Side-chain swaps in a minibinder for a cytochrome b6-f iron-sulfur subunit

A phenylalanine on a strand of the target reaches in among the binder's helices, with a histidine and some glutamates nearby. The target is the cytochrome b6-f complex iron-sulfur subunit from Reichenbachiella, possibly just one domain of it, and the binder is a 64-residue minibinder. Every structure and outcome here is computed, and none is measured.

Target sequence: MVCLGAIAGGSVLSSCAKVYYAQYSVENNSIKIAKSEFEERSAVVVKDDRLPAPIYLLKEDESYSAVLMLCTHKECEVAPFGQELHCPCHGSEFTNKGKVLTGPAEEDLKKFKVTTNDTFIFIA

Starting binder: PYDYDEDDPEFRDFLAAQFGEGGPYAEQFREFAERYGRDQAYRAAYRQFRRYLERRRRRRARAQ

Backbone model:
Amino acid sequence: MVCLGAIAGGSVLSSCAKVYYAQYSVENNSIKIAKSEFEERSAVVVKDDRLPAPIYLLKEDESYSAVLMLCTHKECEVAPFGQELHCPCHGSEFTNKGKVLTGPAEEDLKKFKVTTNDTFIFIA
Amino acid sequence: PYDYDEDDPEFRDFLAAQFGEGGPYAEQFREFAERYGRDQAYRAAYRQFRRYLERRRRRRARAQ
């Protein structure tokens, strides 16, 4: 896929803000992702068929937040949209860290425990 | 539901900066609009704009 933003030539930021699907592995029932996946972006999506929805993994400063992209109202998959996660089924909205902003959903997205070492991020 | 005003210049600036060509979320906007319709994309963007305005008002009130 050719990223249209790249032809603008002026953006060293992710010039095409396309949803990025991270490479990962699974170890001891934990998802393992290299920190290098965040060298050119602040958020990645982890899609694993064993989960009911993808995980939205966000880097803020030196910390990481992982939430399940499954709307708490009627279990539609939420989509990244700007600085928020938007449920297209009934219009629920969540912060990029999963806190509910607009109903009909009334509960935050499921959060995962995140740990790191110097090289890797582990989601459990 | 909040209707949006396409001709509001501050909303148009917000749209261009966040979701327009060269903006950080241009591709997300195009994909969202293709999948769910442009009207829903604009309504979602407008709600984000309103939250941005509210945060700005709160920052200015604290700085005063």
């Amino acid at each position: 896929m050719v990223c249209l933003g790249a032809i603008a030539g002026g953006s060293v930021l992710s010039s095409c803000a396309k949803v990025y699907y991270a490479q990962y592995s699974v170890e001891n029932n934990s998802i393992k992702i290299a920190k290098s996946e965040f060298e050119e972006r602040s958020a990645v999506v982890v899609k694993d068929d064993r989960l009911p929805a993808p995980i939205y993994l966000l880097k803020e400063d030196e910390s990481y937040s992982a939430v399940l992209m499954l709307c708490t109202h009627k279990e539609c998959e939420v989509a990244p949209f700007g600085q928020e996660l938007h449920c297209p089924c009934h219009g629920s909205e969540f912060t990029n860290k999963g806190k509910v902003l607009t109903g009909p959903a009334e509960e935050d997205l499921k959060k995962f425990k995140v740990t790191t070492n110097d090289t890797f991020i582990f989601i459990a | 539901p909040y209707d949006y005003d396409e001709d509001d210049p501050e909303f148009r600036d917000f749209l261009a900066a966040q979701f327009g060509e060269g903006g950080p979320y241009a591709e997300q906007f195009r994909e969202f609009a293709e999948r769910y319709g442009r009207d829903q994309a604009y309504r979602a963007a407008y709600r984000q704009f309103r939250r941005y305005l509210e945060r700005r008002r709160r920052r200015r009130a604290r700085a005063q």

That phenylalanine is the target's F81, and the binder's F19, F29, F32, A41, A44, A45 and Q48 surround it at the start. Each mutant carries one swap in the binder and is compared with the current lead, initially the starting design.

The first swap is E31→F in helix 2, where the glutamate only grazes the target's K18. The mutant ranks level with the current lead. The phenylalanine finds no lasting partner, so this position probably lies too far out for a ring to help, and E31 stays.

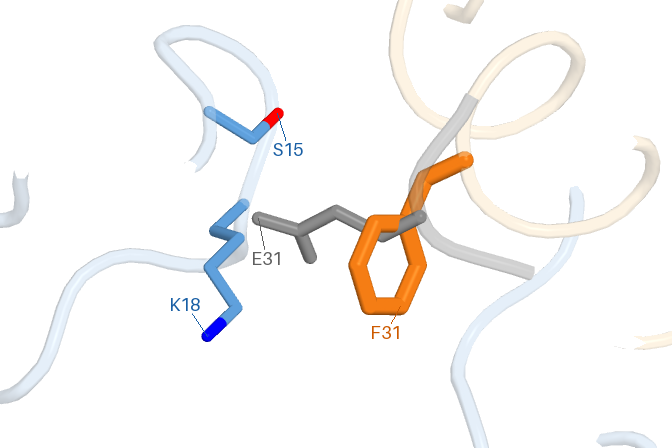
E31→F near the target's S15 and K18, with the old side chain gray, the new one orange and target residues blue, as in all close-ups. The close-ups each come from a single predicted structure, whose polar contacts are dashed; a bond that most other predictions lack is treated as absent in the text.

Q40→E alters a helix 3 glutamine that brushes the target's H86 and P88. Predicted binding is essentially unchanged. The glutamate hydrogen-bonds to H86, but this brings no evident advantage, and Q40 is retained.

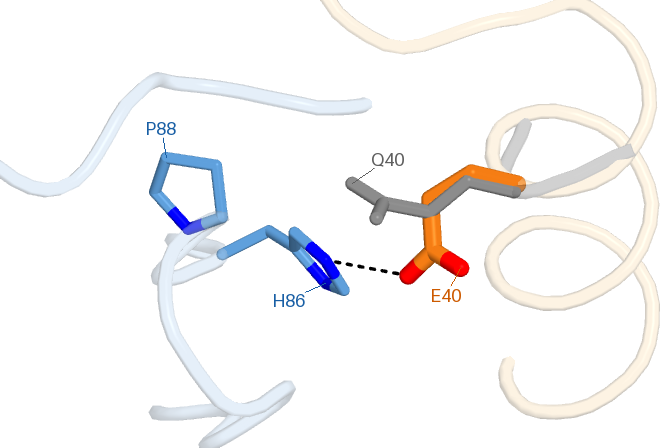
Q40→E beside the target's H86 and P88.

Also in helix 3, R47→H replaces an arginine that lies against the target's E93 and forms a salt bridge with it. The modelled interface improves, and this mutant becomes the current lead. The histidine still rests on E93, now with a hydrogen bond, while the binder's F32 gains contact with the target's A79 and its Q40 with P88. A shorter polar side chain may satisfy E93 while letting the neighbours settle closer.

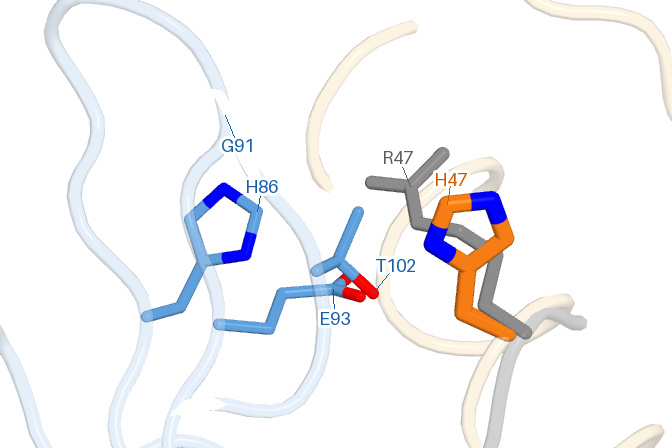
R47→H with the target's H86, G91, E93 and T102.

One turn along, the binder's R51 forms salt bridges with the target's E84 and E93, leans on L101 and hydrogen-bonds to T102. R51→L is predicted to weaken binding greatly. The mutant cannot be placed on the target with confidence, plausibly because leucine offers the glutamates neither charge nor hydrogen bonds. R51 remains.

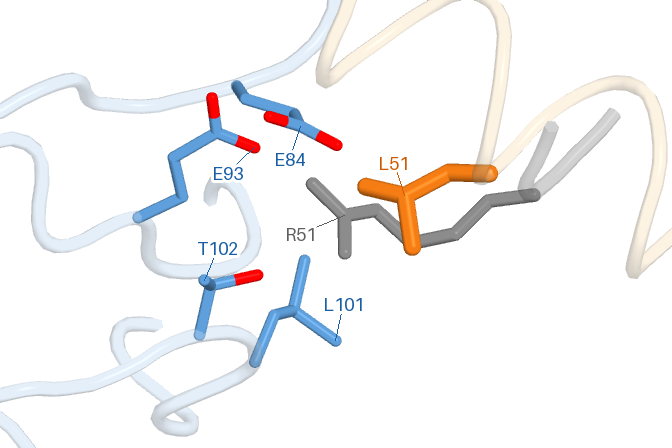
R51→L with the target's E84, E93, L101 and T102.

A44→E puts an acid in helix 3 where, in the current lead, alanine touches the target's F81 and H86. This mutant ranks lower and is dropped. The glutamate hydrogen-bonds to H86 but sits close to the like-charged E93. The binder's F32 and Q40 also lose hold of H86, and A41 of F81, suggesting both repulsion and crowding.

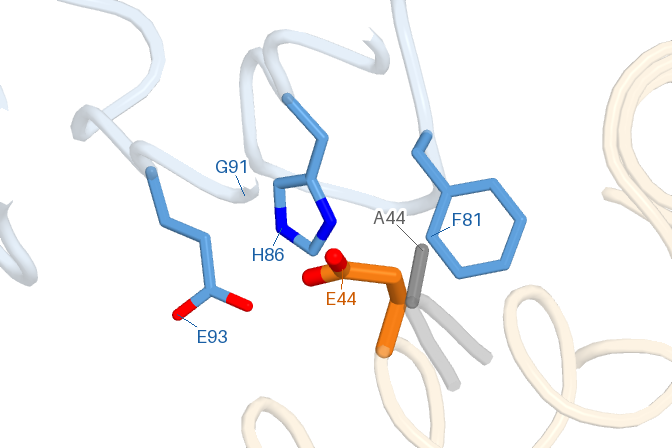
A44→E among the target's F81, H86, G91 and E93.

Q48→V exchanges a helix 3 glutamine that hydrogen-bonds to the target backbone at F81 and Q83 and rests against E84. The ranking hardly moves, so Q48 stays. Valine contacts F81, as does the binder's A45, and Y25 gains a hydrogen bond to the target's Q83, while F32 and Q40 let go of H86, and A41 of F81. The gains and losses seem to cancel.

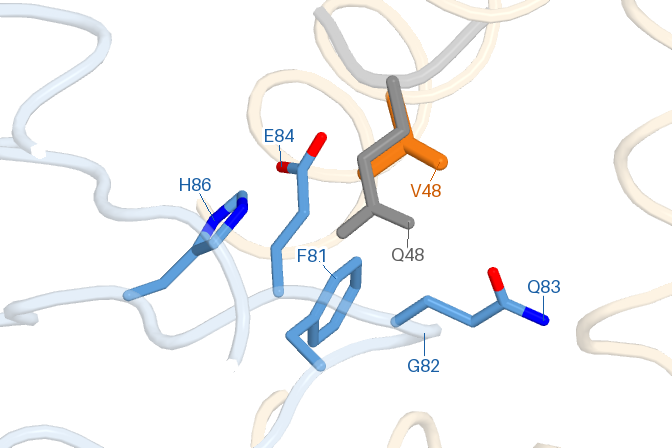
Q48→V with the target's F81, G82, Q83, E84 and H86.

G23→D changes a binder loop residue with no persistent target contact. The modelled interface deteriorates, and glycine is kept. Aspartate does not reach the target either, though the binder's Q28 gains contact with F81 and A41 loses it. The contacts give no clear explanation; perhaps the loop needs a backbone shape that glycine adopts more easily.

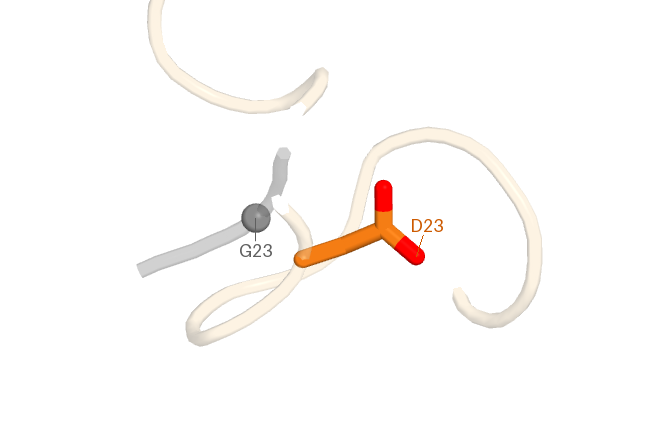
G23→D, with no target residue close enough to be drawn.

R51→K returns to the arginine that engages the target's E84, E93, L101 and T102. The swap is predicted to weaken binding and is not carried forward. Lysine preserves the salt bridges but misses L101 and T102. Elsewhere in the binder, Y25 and A45 gain contacts, whereas Q40, H47 and Q48 lose some. Charge alone apparently cannot replace arginine's reach and its broad hydrogen-bonding tip.

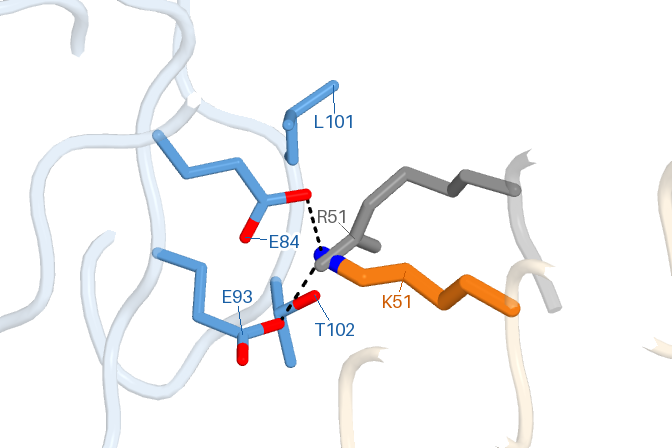
R51→K with the target's E84, E93, L101 and T102.

In helix 1, F19→I replaces a ring lying against the target's F81 and G82. The mutant ranks far lower, leaving F19 in place. Isoleucine makes no sustained target contact, and although the binder's A45 now meets F81, A41 slips off it and Q48 loses its bond to the Q83 backbone. The shorter, branched side chain probably leaves this wall of the pocket unfilled.

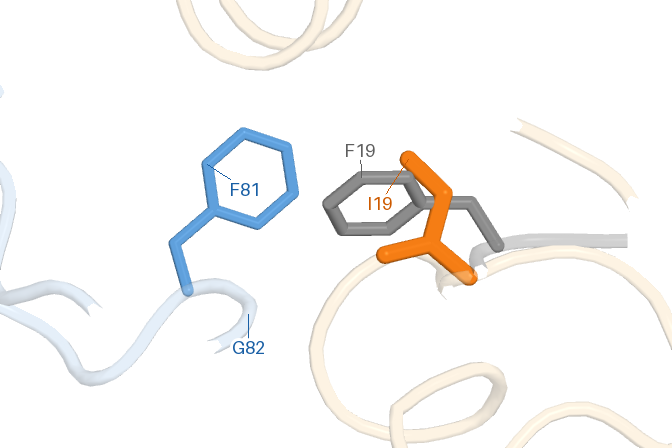
F19→I beside the target's F81 and G82.

E27→L swaps a helix 2 glutamate that rests against the target's K18. There is no appreciable change in predicted binding, and E27 stays. Leucine only skims C16, A17 and K18, and the binder's Q28 loses touch with the target's P80. This edge of the site appears to contribute little with either side chain.

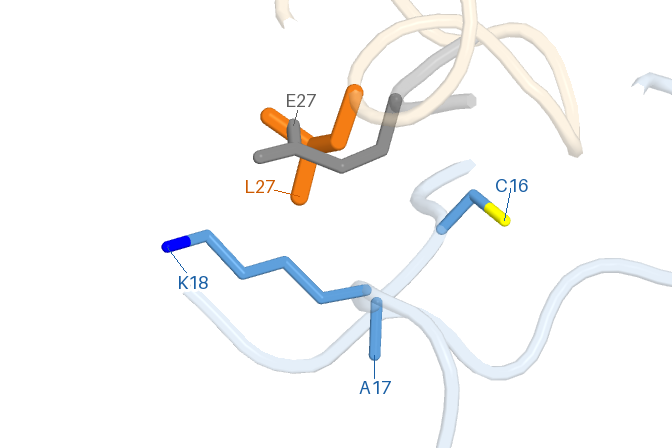
E27→L near the target's C16, A17 and K18.

R51→Q puts a neutral amide in place of the arginine that links the target's E84 and E93 and reaches L101 and T102. The mutant ranks far below the current lead and is discarded. As with leucine, no reliable bound arrangement emerges. Both neutral replacements fare worse than lysine, which suggests that positive charge is the first requirement here.

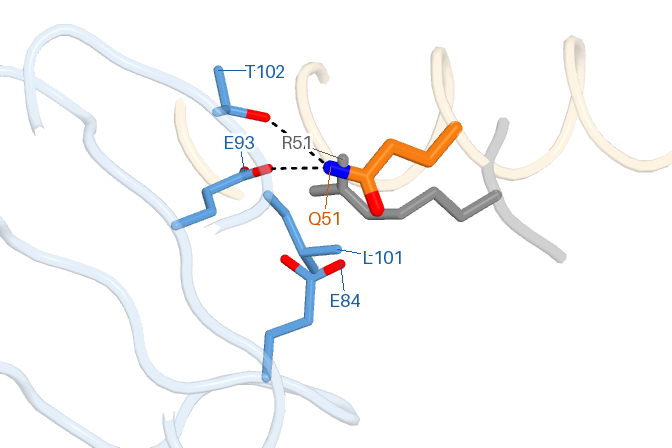
R51→Q with the target's E84, E93, L101 and T102.

F32→M changes the helix 2 ring that contacts the target's A79, F81 and H86. The swap is predicted to strengthen binding, and the current lead now carries both H47 and M32. Methionine gives up A79 but keeps F81 and H86, and the binder's Q28 gains contact with F81. A flexible nonpolar chain may fit between the target's rings more comfortably than a rigid ring does.

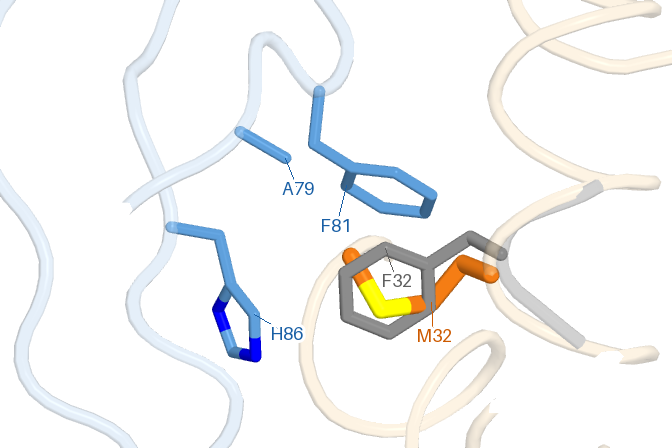
F32→M with the target's A79, F81 and H86.

A44→S adds a hydroxyl to the alanine that touches the target's F81 and H86. The modelled interface deteriorates, so alanine is retained. Serine keeps only F81, and the binder's Q40 loses both its contact with P88 and its hydrogen bond to that residue's backbone. Taken with the glutamate mutant, this points to a snug spot that prefers a small nonpolar group.

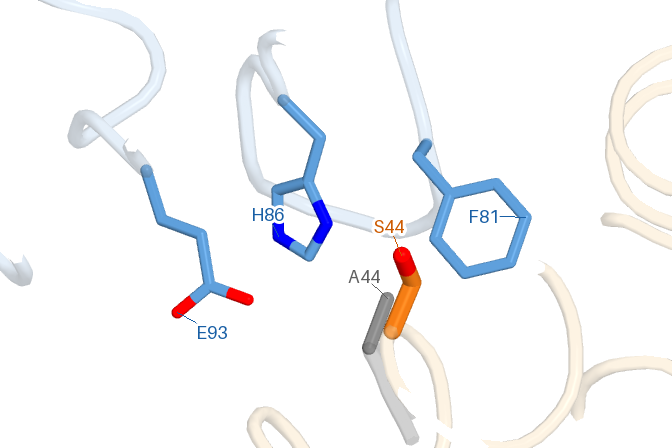
A44→S with the target's F81, H86 and E93.

With M32→Y, a phenol takes the place of the methionine lying against the target's F81 and H86. This mutant ranks much lower, and M32 stays. Tyrosine touches the same residues, but the binder's Q28 parts from F81 and A44 from H86. Its bulk and hydroxyl may push the surrounding side chains out of position.

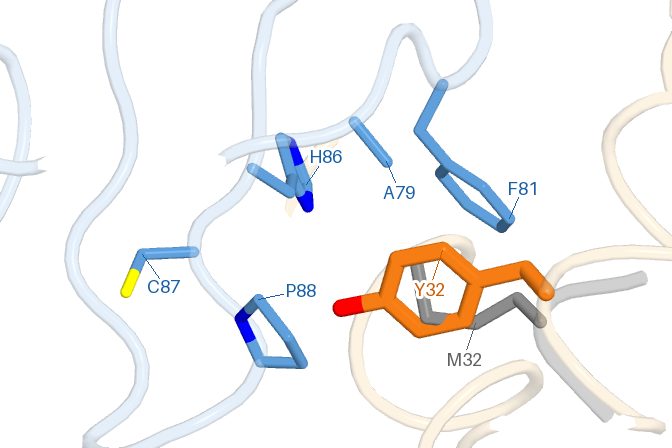
M32→Y with the target's A79, F81, H86, C87 and P88.

E6→Y alters a loop residue near the binder's N-terminus that has no regular contact with the target. The mutant ranks higher and becomes the current lead. Tyrosine also stays clear of the target, so contacts do not explain the gain. An effect on the binder's own fold or overall charge is possible.

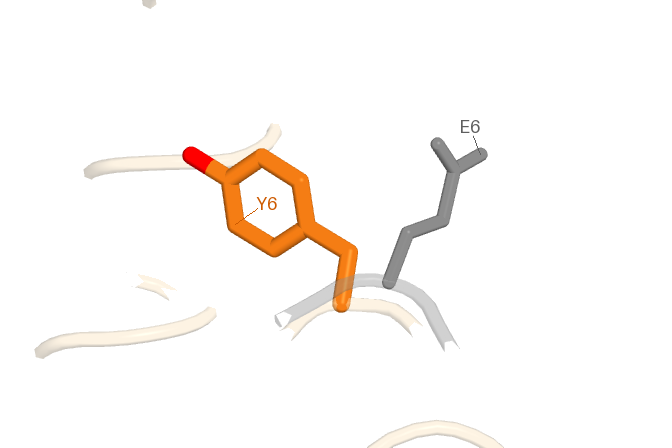
E6→Y, with no target residue near enough to appear.

M32→H tries a polar ring in place of the methionine contacting the target's F81 and H86. Predicted binding weakens sharply, and methionine is kept. Histidine touches both residues and hydrogen-bonds to H86, while the binder's Q40 loses its own bond to H86. Since both polar rings fare badly and methionine beats phenylalanine, the position seems to favor a side chain that is nonpolar and pliable.

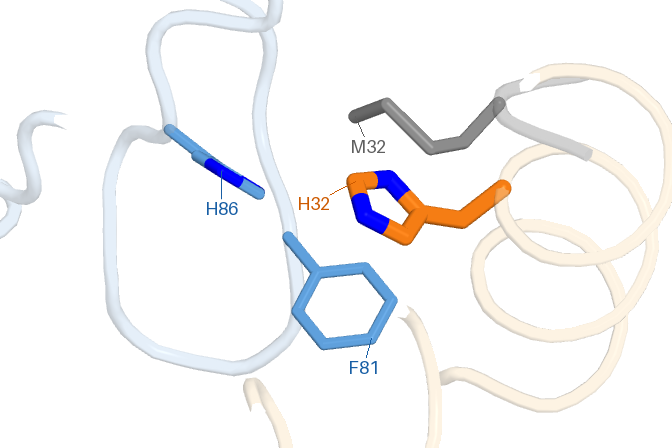
M32→H beside the target's F81 and H86.

The best design overall combines E6→Y, F32→M and R47→H. It ranks far higher than the start, and its interface is predicted with confidence.

Final binder: PYDYDYDDPEFRDFLAAQFGEGGPYAEQFREMAERYGRDQAYRAAYHQFRRYLERRRRRRARAQ

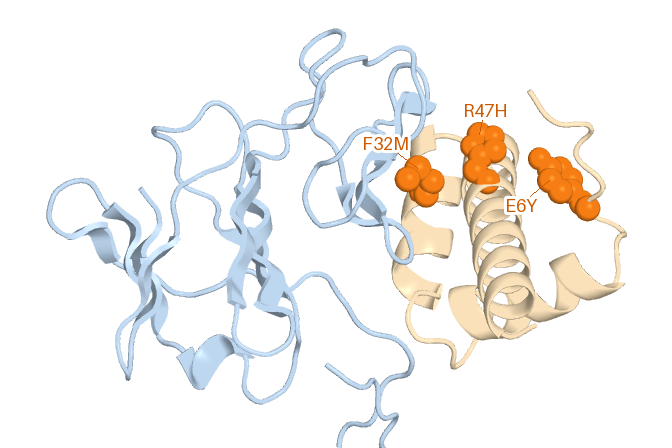
The final complex, with the target pale blue, the binder pale orange and side chains that differ from the start as orange spheres.

For this target, the predictions favor a largely nonpolar pocket around its F81. On the binder, that means phenylalanine at 19, flexible methionine at 32 and small alanine at 44, with F29 alongside. Binder residues Q28 and Q48 hydrogen-bond to the target backbone, although valine is tolerated at 48, and Q40 engages the target's H86 and P88. For the target's E84 and E93, the predictions favor arginine at binder position 51, which also reaches L101 and T102, with histidine at 47 meeting E93.

Away from the interface, they favor glycine at binder position 23 and tyrosine at 6, for uncertain reasons, while hydrophobic swaps at 27 and 31 bring nothing. The changes to avoid are loss of arginine at 51, a shorter branched chain at 19, polar rings at 32, and polar or acidic groups at 44.